# Shaping a nanobody interface with a Frondihabitans immunity protein

A site built from helix, strand and loop poses a mixed chemical problem: a binder has to cover nonpolar side chains without leaving nearby charges and backbone groups buried and unpaired. Here the site belongs to immunity protein 8 of a polymorphic toxin system from an unclassified Frondihabitans.

Target sequence, possibly one domain of the protein: MTSQWTVQRFFDEIVPSAVLPAIATLLTPSERASVRIRIVDWEGADVSGETPIGENELMLEVTVLGEACGQYLFAPESVEEFERRFYNGLQDFISESTFGWGQLRGPVLPLSLDES

Starting nanobody: QVQLVESGGGLAKPGGSLRLSCVATGTTFTIYLAGWYRQAPGKDRELVAEIDDGGRTDYADSVKGRFTISRDDAKNAVYLQMSDLKSEDTAVYYCNILAIPNDGGRYFVGAYWGQGTRVTVSS

Modelled complex:
């Protein structure tokens, strides 16, 4: 993501197009009914909507049934790269979680561009 | 504070109809995913129907073709039209919304539950 992305714009555009669809795909209804999502700084504090992504050390924190995972937000990462990384990271989180231990959920995303 | 208020439950006869409503109060927010869940005595809470921000719906097999979920984002409301009611539909129905509050400049996603509305189907 570039410096033109703010926390507000991320929540307006990327959360509904990439983050929430992955959650809807990979979590059971009861699991996703517990979800909380935040963007936090390096100290774990909430940030303002005007905060630029990529110029700050920001993390997207996702909580499911009281367990949390975080994913860094980078300036050079495209939206498409973030979408794949988030999906894969959520799969890994679930497989390591108490509620989804050892499970591989959802389709495995291909690395080939021709299969996307 | 976000509070969801369900209404429209009550007593119905088999084959009858009811319309459940779920309205968010106390703040404004954008609804991404909304669903109706139900819990019958002695059973786990189960998904009945859900609708996303693009209008895509999903239904439990037991209600498919009989129930319809819809949303009105201008009113922050979610509805469940229940038709051809059966005794096995008897349960407390709960609304759940995965949403982004628009109040106070806070940017997060949260899941919210209503208090439940009782539906009883008996002859």
């Amino acid at each position: 993501m570039t410096s033109q992305w703010t926390v507000q714009r991320f929540f307006d555009e990327i959360v509904p197009s990439a983050v929430l669809p992955a959650i809807a795909t990979l979590l059971t209804p009861s699991e996703r009914a517990s979800v909380r999502i935040r963007i936090v700084d390096w100290e774990g504090a909430d940030v303002s909507g005007e905060t630029p992504i990529g110029e700050n050390e920001l993390m997207l924190e996702v909580t499911v049934l009281g367990e949390a995972c975080g994913q860094y937000l980078f300036a050079p990462e495209s939206v498409e790269e973030f979408e794949r990384r988030f999906y894969n990271g959520l799969q890994d989180f679930i497989s390591e979680s108490t509620f989804g231990w050892g499970q591989l959920r959802g389709p495995v995303l291909p690395l080939s561009l021709d299969e996307s | 504070q976000v509070q969801l208020v369900e209404s429209g439950g009550g007593l119905a006869k088999p084959g009858g109809s009811l319309r459940l409503s779920c309205v968010a109060t106390g703040t404004t927010f954008t609804i991404y995913l909304a669903g109706w869940y139900r819990q019958a005595p002695g059973k786990d809470r189960e998904l009945v129907a859900e609708i996303d921000d693009g209008g895509r719906t999903d239904y439990a097999d037991s209600v498919k073709g009989r129930f319809t979920i819809s949303r009105d984002d201008a009113k922050n409301a979610v509805y469940l039209q229940m038709s051809d009611l059966k005794s096995e539909d008897t349960a407390v129905y709960y609304c759940n919304i995965l949403a982004i509050p628009n109040d106070g400049g806070r940017y997060f996603v949260g899941a919210y539950w209503g208090q439940g509305t009782r539906v009883t189907v008996s002859s």

Numbering runs sequentially along each chain and follows no antibody scheme. Every structure and outcome reflects how a prediction model sees the interface, and none is a laboratory measurement.

## Trial 1

Two CDR3 replacements, N to H at position 102 and G to A at position 110, have a positive predicted effect, and both enter the working design. Position 102 has no stable contact before or after. G110 grazes target V35, and A110 also brushes target R36. Alanine may restrain the loop, but these light contacts do not explain the gain, and neither replacement can be credited alone.

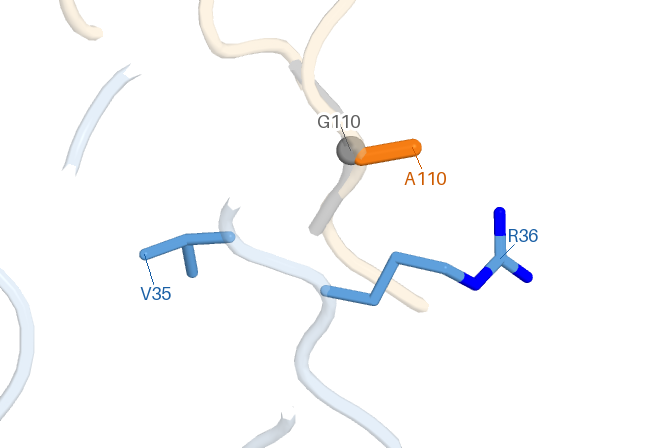
G to A at position 110, with the old residue in gray, the new one in orange, and target V35 and R36 in blue. Here and below, any dashes link polar atoms that lie close in one sampled model; only those that persist from model to model count as bonds in the text.

## Trial 2

With E to P at position 50 in CDR2 and Y to G at position 107 in CDR3, the modelled interaction gets much weaker, so neither is kept. P50 rests against target P29 but gives up the glutamate's salt bridge to target R32. Y107 hydrogen-bonds to target Q8 and packs against Q8, F11 and G49, whereas glycine makes only glancing contacts. Either loss could be responsible.

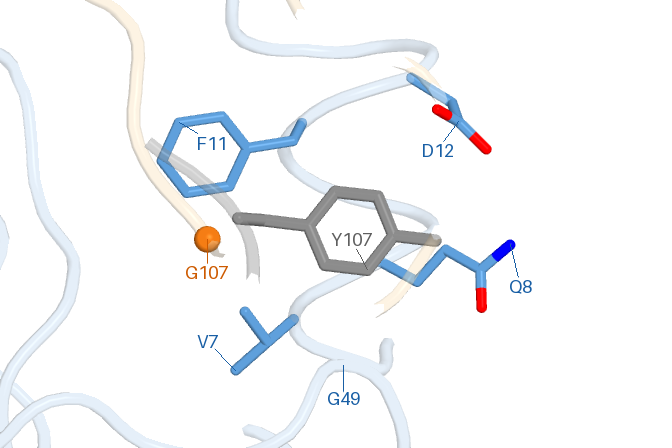
Y to G at position 107, near target Q8, F11 and G49.

## Trial 3

Combining N to M at position 96 with R to H at position 106, both in CDR3, is inferior by the score, and the pair is dropped. N96 hydrogen-bonds to the backbone of target A33, which methionine only skims. Histidine loses the arginine's salt bridge to target D46, and binder A111 comes away from target S34. The cost cannot be divided among these losses.

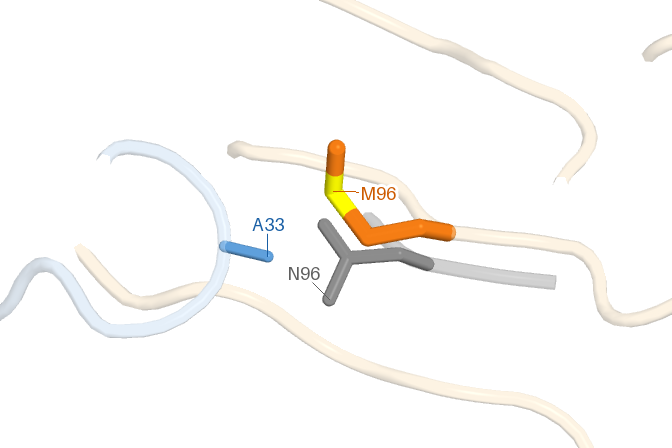
N to M at position 96, beside target A33.

## Trial 4

The predicted effect of Y to N at position 32 in CDR1 is negative, so tyrosine stays. Both residues lie against target L20. A small polar amide is probably a poorer partner for leucine than a broad aromatic ring.

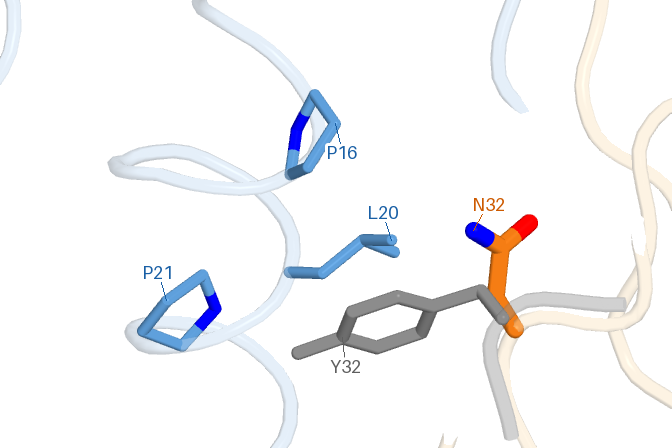
Y to N at position 32, with target P16, L20 and P21.

## Trial 5

G to R at position 104 in CDR3 leaves the modelled interaction about the same and is not adopted. Neither residue holds a contact with the target, so the added charge apparently finds no partner.

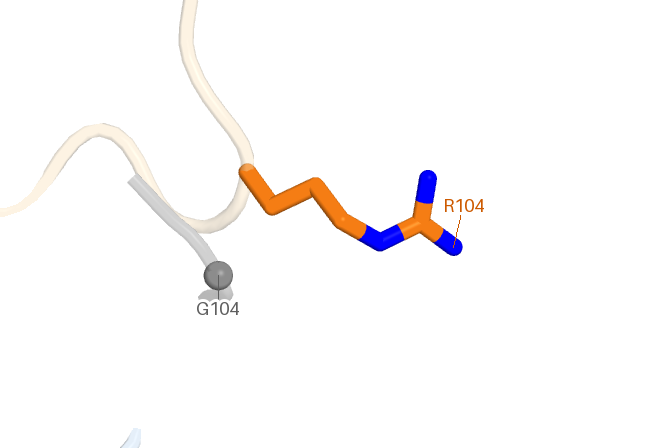
G to R at position 104, with no target residue close enough to draw.

## Trial 6

Y to F at position 107 plus A to L at position 111 in CDR3 is far inferior by the score, and both are discarded. The binder can no longer be placed reliably, so only the old contacts offer clues. Phenylalanine lacks the hydroxyl that likely bonds to target Q8. Leucine may be too bulky where A111 fits against target A33 and S34 and pairs its backbone with V35.

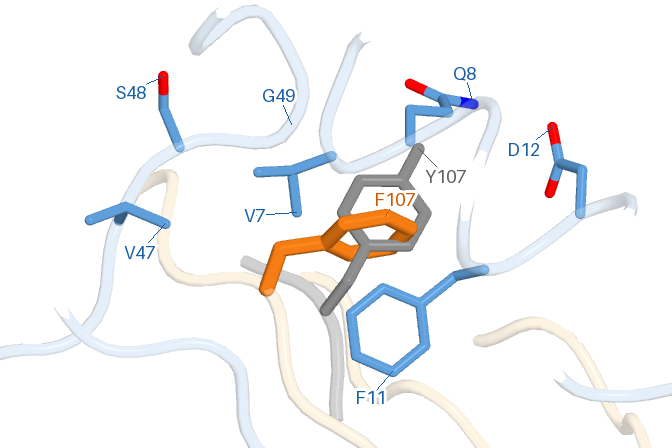
Y to F at position 107, near target Q8, F11 and G49.

## Trial 7

N to P at position 96 makes the modelled interaction much weaker, and asparagine remains. Proline still touches target A33, but the hydrogen bond to that residue's backbone disappears. Proline has no donor to offer, and its ring may also distort the base of CDR3.

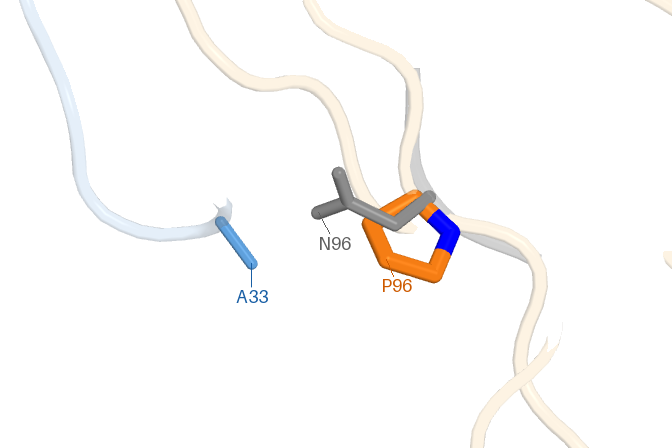
N to P at position 96, beside target A33.

## Trial 8

T to S at position 30 with Y to W at position 32, both in CDR1, is superior by the score and becomes the working design. Position 30 makes no lasting contact either way. Where Y32 rests on target L20, W32 spreads across target P16, L20, P21 and A24 and hydrogen-bonds to the P16 backbone. The indole offers both a wide nonpolar face and an NH donor, a plausible source of the gain, although it is not tested alone.

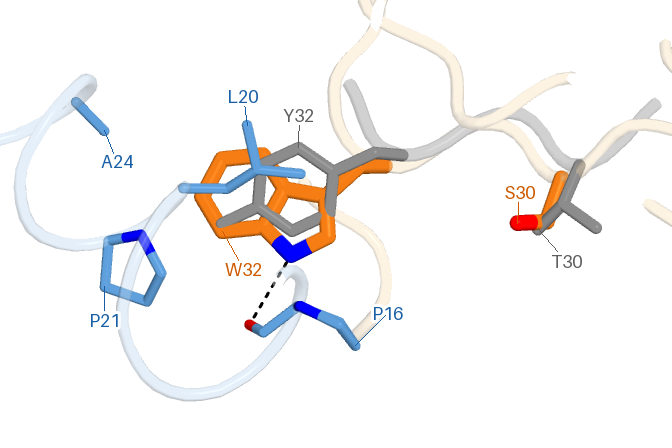
Y to W at position 32 and T to S at position 30, with target P16, L20, P21 and A24.

## Trial 9

For L to D at position 98 with I to V at position 100, the predicted effect is strongly negative, and neither is retained. These CDR3 residues cover nonpolar target surface: L98 meets L20 and V35, while I100 meets V15, P16 and L20. No dependable binding geometry emerges for the variant. Burying a carboxylate there is probably costly, and the shorter valine may add to the loss.

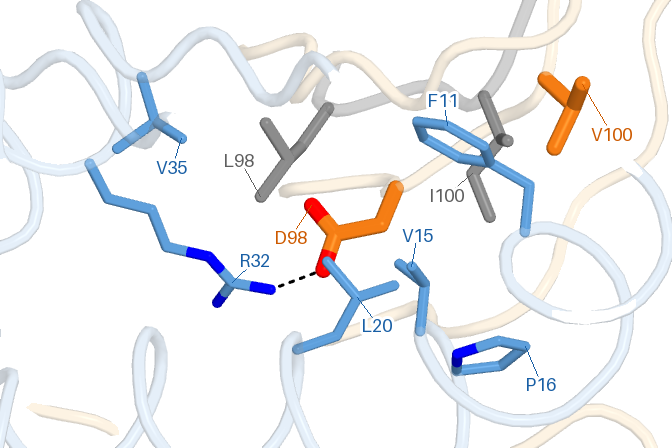
L to D at position 98 and I to V at position 100, near target V15, P16, L20 and V35.

## Trial 10

After P to V at position 101 in CDR3, the modelled interaction gets stronger, and valine joins the working design. Neither residue steadily touches the target, but neighbouring I100 gains a contact with target V15. Removing proline's backbone constraint may let the loop settle closer.

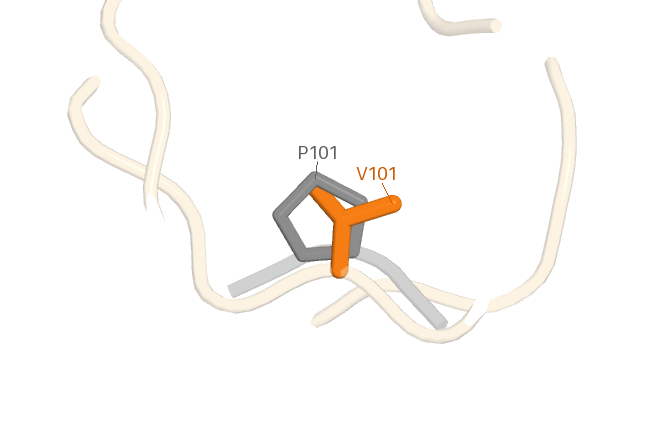
P to V at position 101, with no target residue near enough to show.

## Trial 11

R to Y at position 106 and Y to S at position 107 together have a roughly neutral predicted effect and are not carried forward. Y106 extends the contact with target D46 to V47 and S48. S107 keeps target F11 but loses Q8 and G49, while binder H102 now touches target Q8 and hydrogen-bonds to D12. These gains may offset the missing ring at position 107.

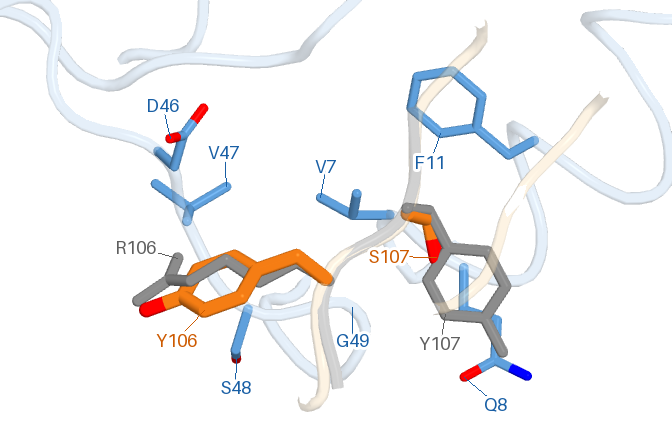
R to Y at position 106 and Y to S at position 107, near target Q8, F11, D46, V47 and S48.

## Trial 12

Pairing N to R at position 96 with I to V at position 100 is far inferior by the score, so the working design stands. Arginine loses the hydrogen bond to target A33 and brings positive charge close to target R32, which probably repels it. V100 contacts target F11 instead of V15, P16 and L20. Binder W32 loses its hydrogen bond, and binder L98 and A111 lose packing, suggesting a wider shift.

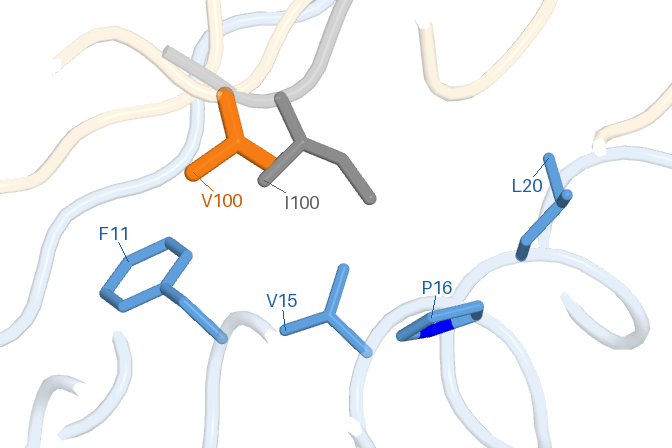
I to V at position 100, with target F11, V15, P16 and L20.

## Trial 13

R to K at position 106 is about level by the score, and arginine stays. Both lie against target D46, and lysine adds a salt bridge. The cost of pulling those charges away from water may cancel the benefit.

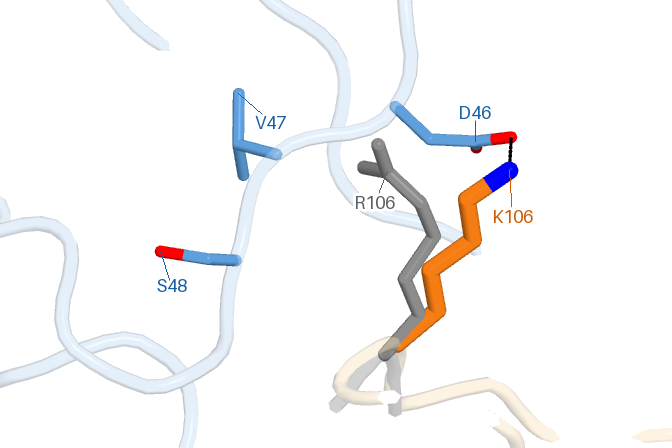
R to K at position 106, with target D46, V47 and S48.

## Trial 14

With I to Y at position 100 and A to S at position 111, the modelled interaction gets weaker, and both are set aside. Serine preserves the alanine's contacts and adds a hydrogen bond to the backbone of target A33. Tyrosine, like valine in trial 12, trades target V15, P16 and L20 for F11. Again binder W32 loses its hydrogen bond and L98 leaves target L20. This repetition suggests that isoleucine's shape matters, though position 100 is not changed alone.

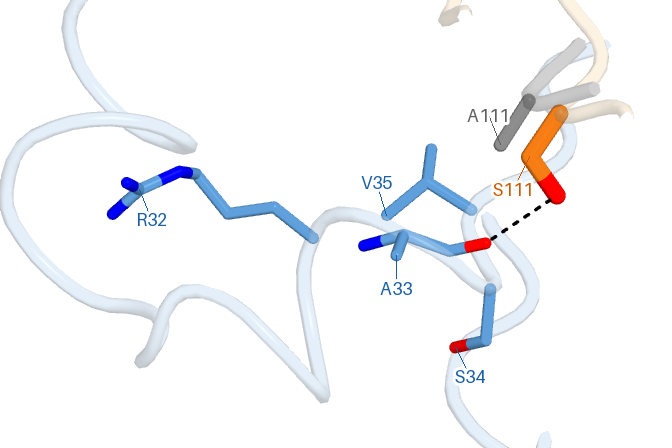
A to S at position 111, near target A33, S34 and V35.

## Trial 15

V to F at position 109 in CDR3 has a negative predicted effect, so valine is kept. The backbone pairing with target I37 survives, while the side chain exchanges target F11 for V35. Binder W32 loses target P16 and P21 and picks up I23, and binder L33 and L98 reach target R32. The larger ring seems to push the binder into a less favorable position.

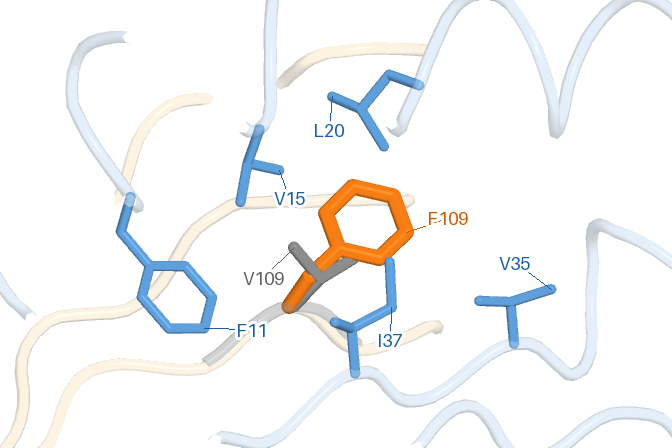
V to F at position 109, near target F11, L20, V35 and I37.

## Trial 16

R to H at position 106, now alone, leaves the modelled interaction essentially unchanged and is not adopted. Histidine keeps target D46 and adds packing and a hydrogen bond at target V47, while binder V109 loses target F11. This tolerance points toward M96 as the problem in trial 3, although the working design has changed since then.

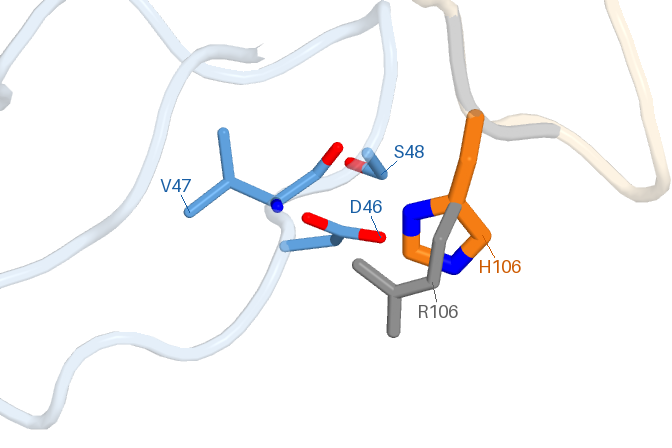
R to H at position 106, with target D46, V47 and S48.

## The final design and what the predictions favor

The best design comes from trial 10 and carries S30, W32, V101, H102 and A110. It is far superior to the start by the score, and its interface is predicted with confidence.

Final sequence: QVQLVESGGGLAKPGGSLRLSCVATGTTFSIWLAGWYRQAPGKDRELVAEIDDGGRTDYADSVKGRFTISRDDAKNAVYLQMSDLKSEDTAVYYCNILAIVHDGGRYFVAAYWGQGTRVTVSS

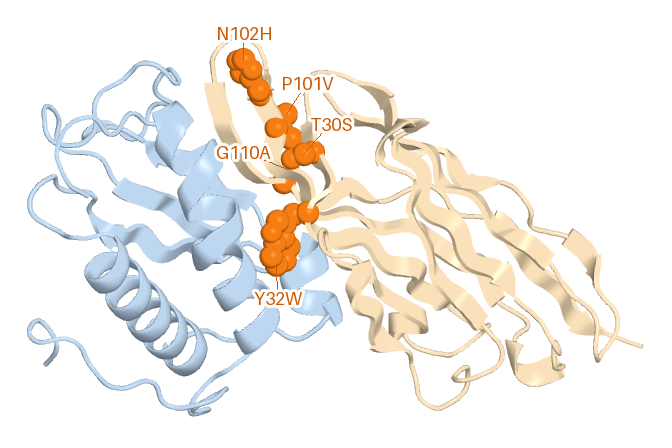
The final complex, with the target in pale blue, the binder in pale orange and side chains that differ from the start as orange spheres.

The predictions favor well-fitted nonpolar side chains around target L20: a large aromatic at binder position 32, and aliphatic L98, I100 and V109. Binder V109 and A111 pair their backbones with target I37 and V35, while binder N96 and W113 hydrogen-bond to the backbone of target A33. Framework Y37 and L47 cover target P29, binder E50 supplies a counter-charge for target R32, and binder Y107 meets target Q8 and F11.

Valine is preferred to proline at position 101, while positions 104 and 106 show room for variation. The predictions argue against a small polar residue at 32, proline at 96 and a bulky ring at 109. Paired replacements also cast doubt, less conclusively, on methionine or arginine at 96, an acid at 98, a different shape at 100, extra bulk at 111 and removal of the acid at 50.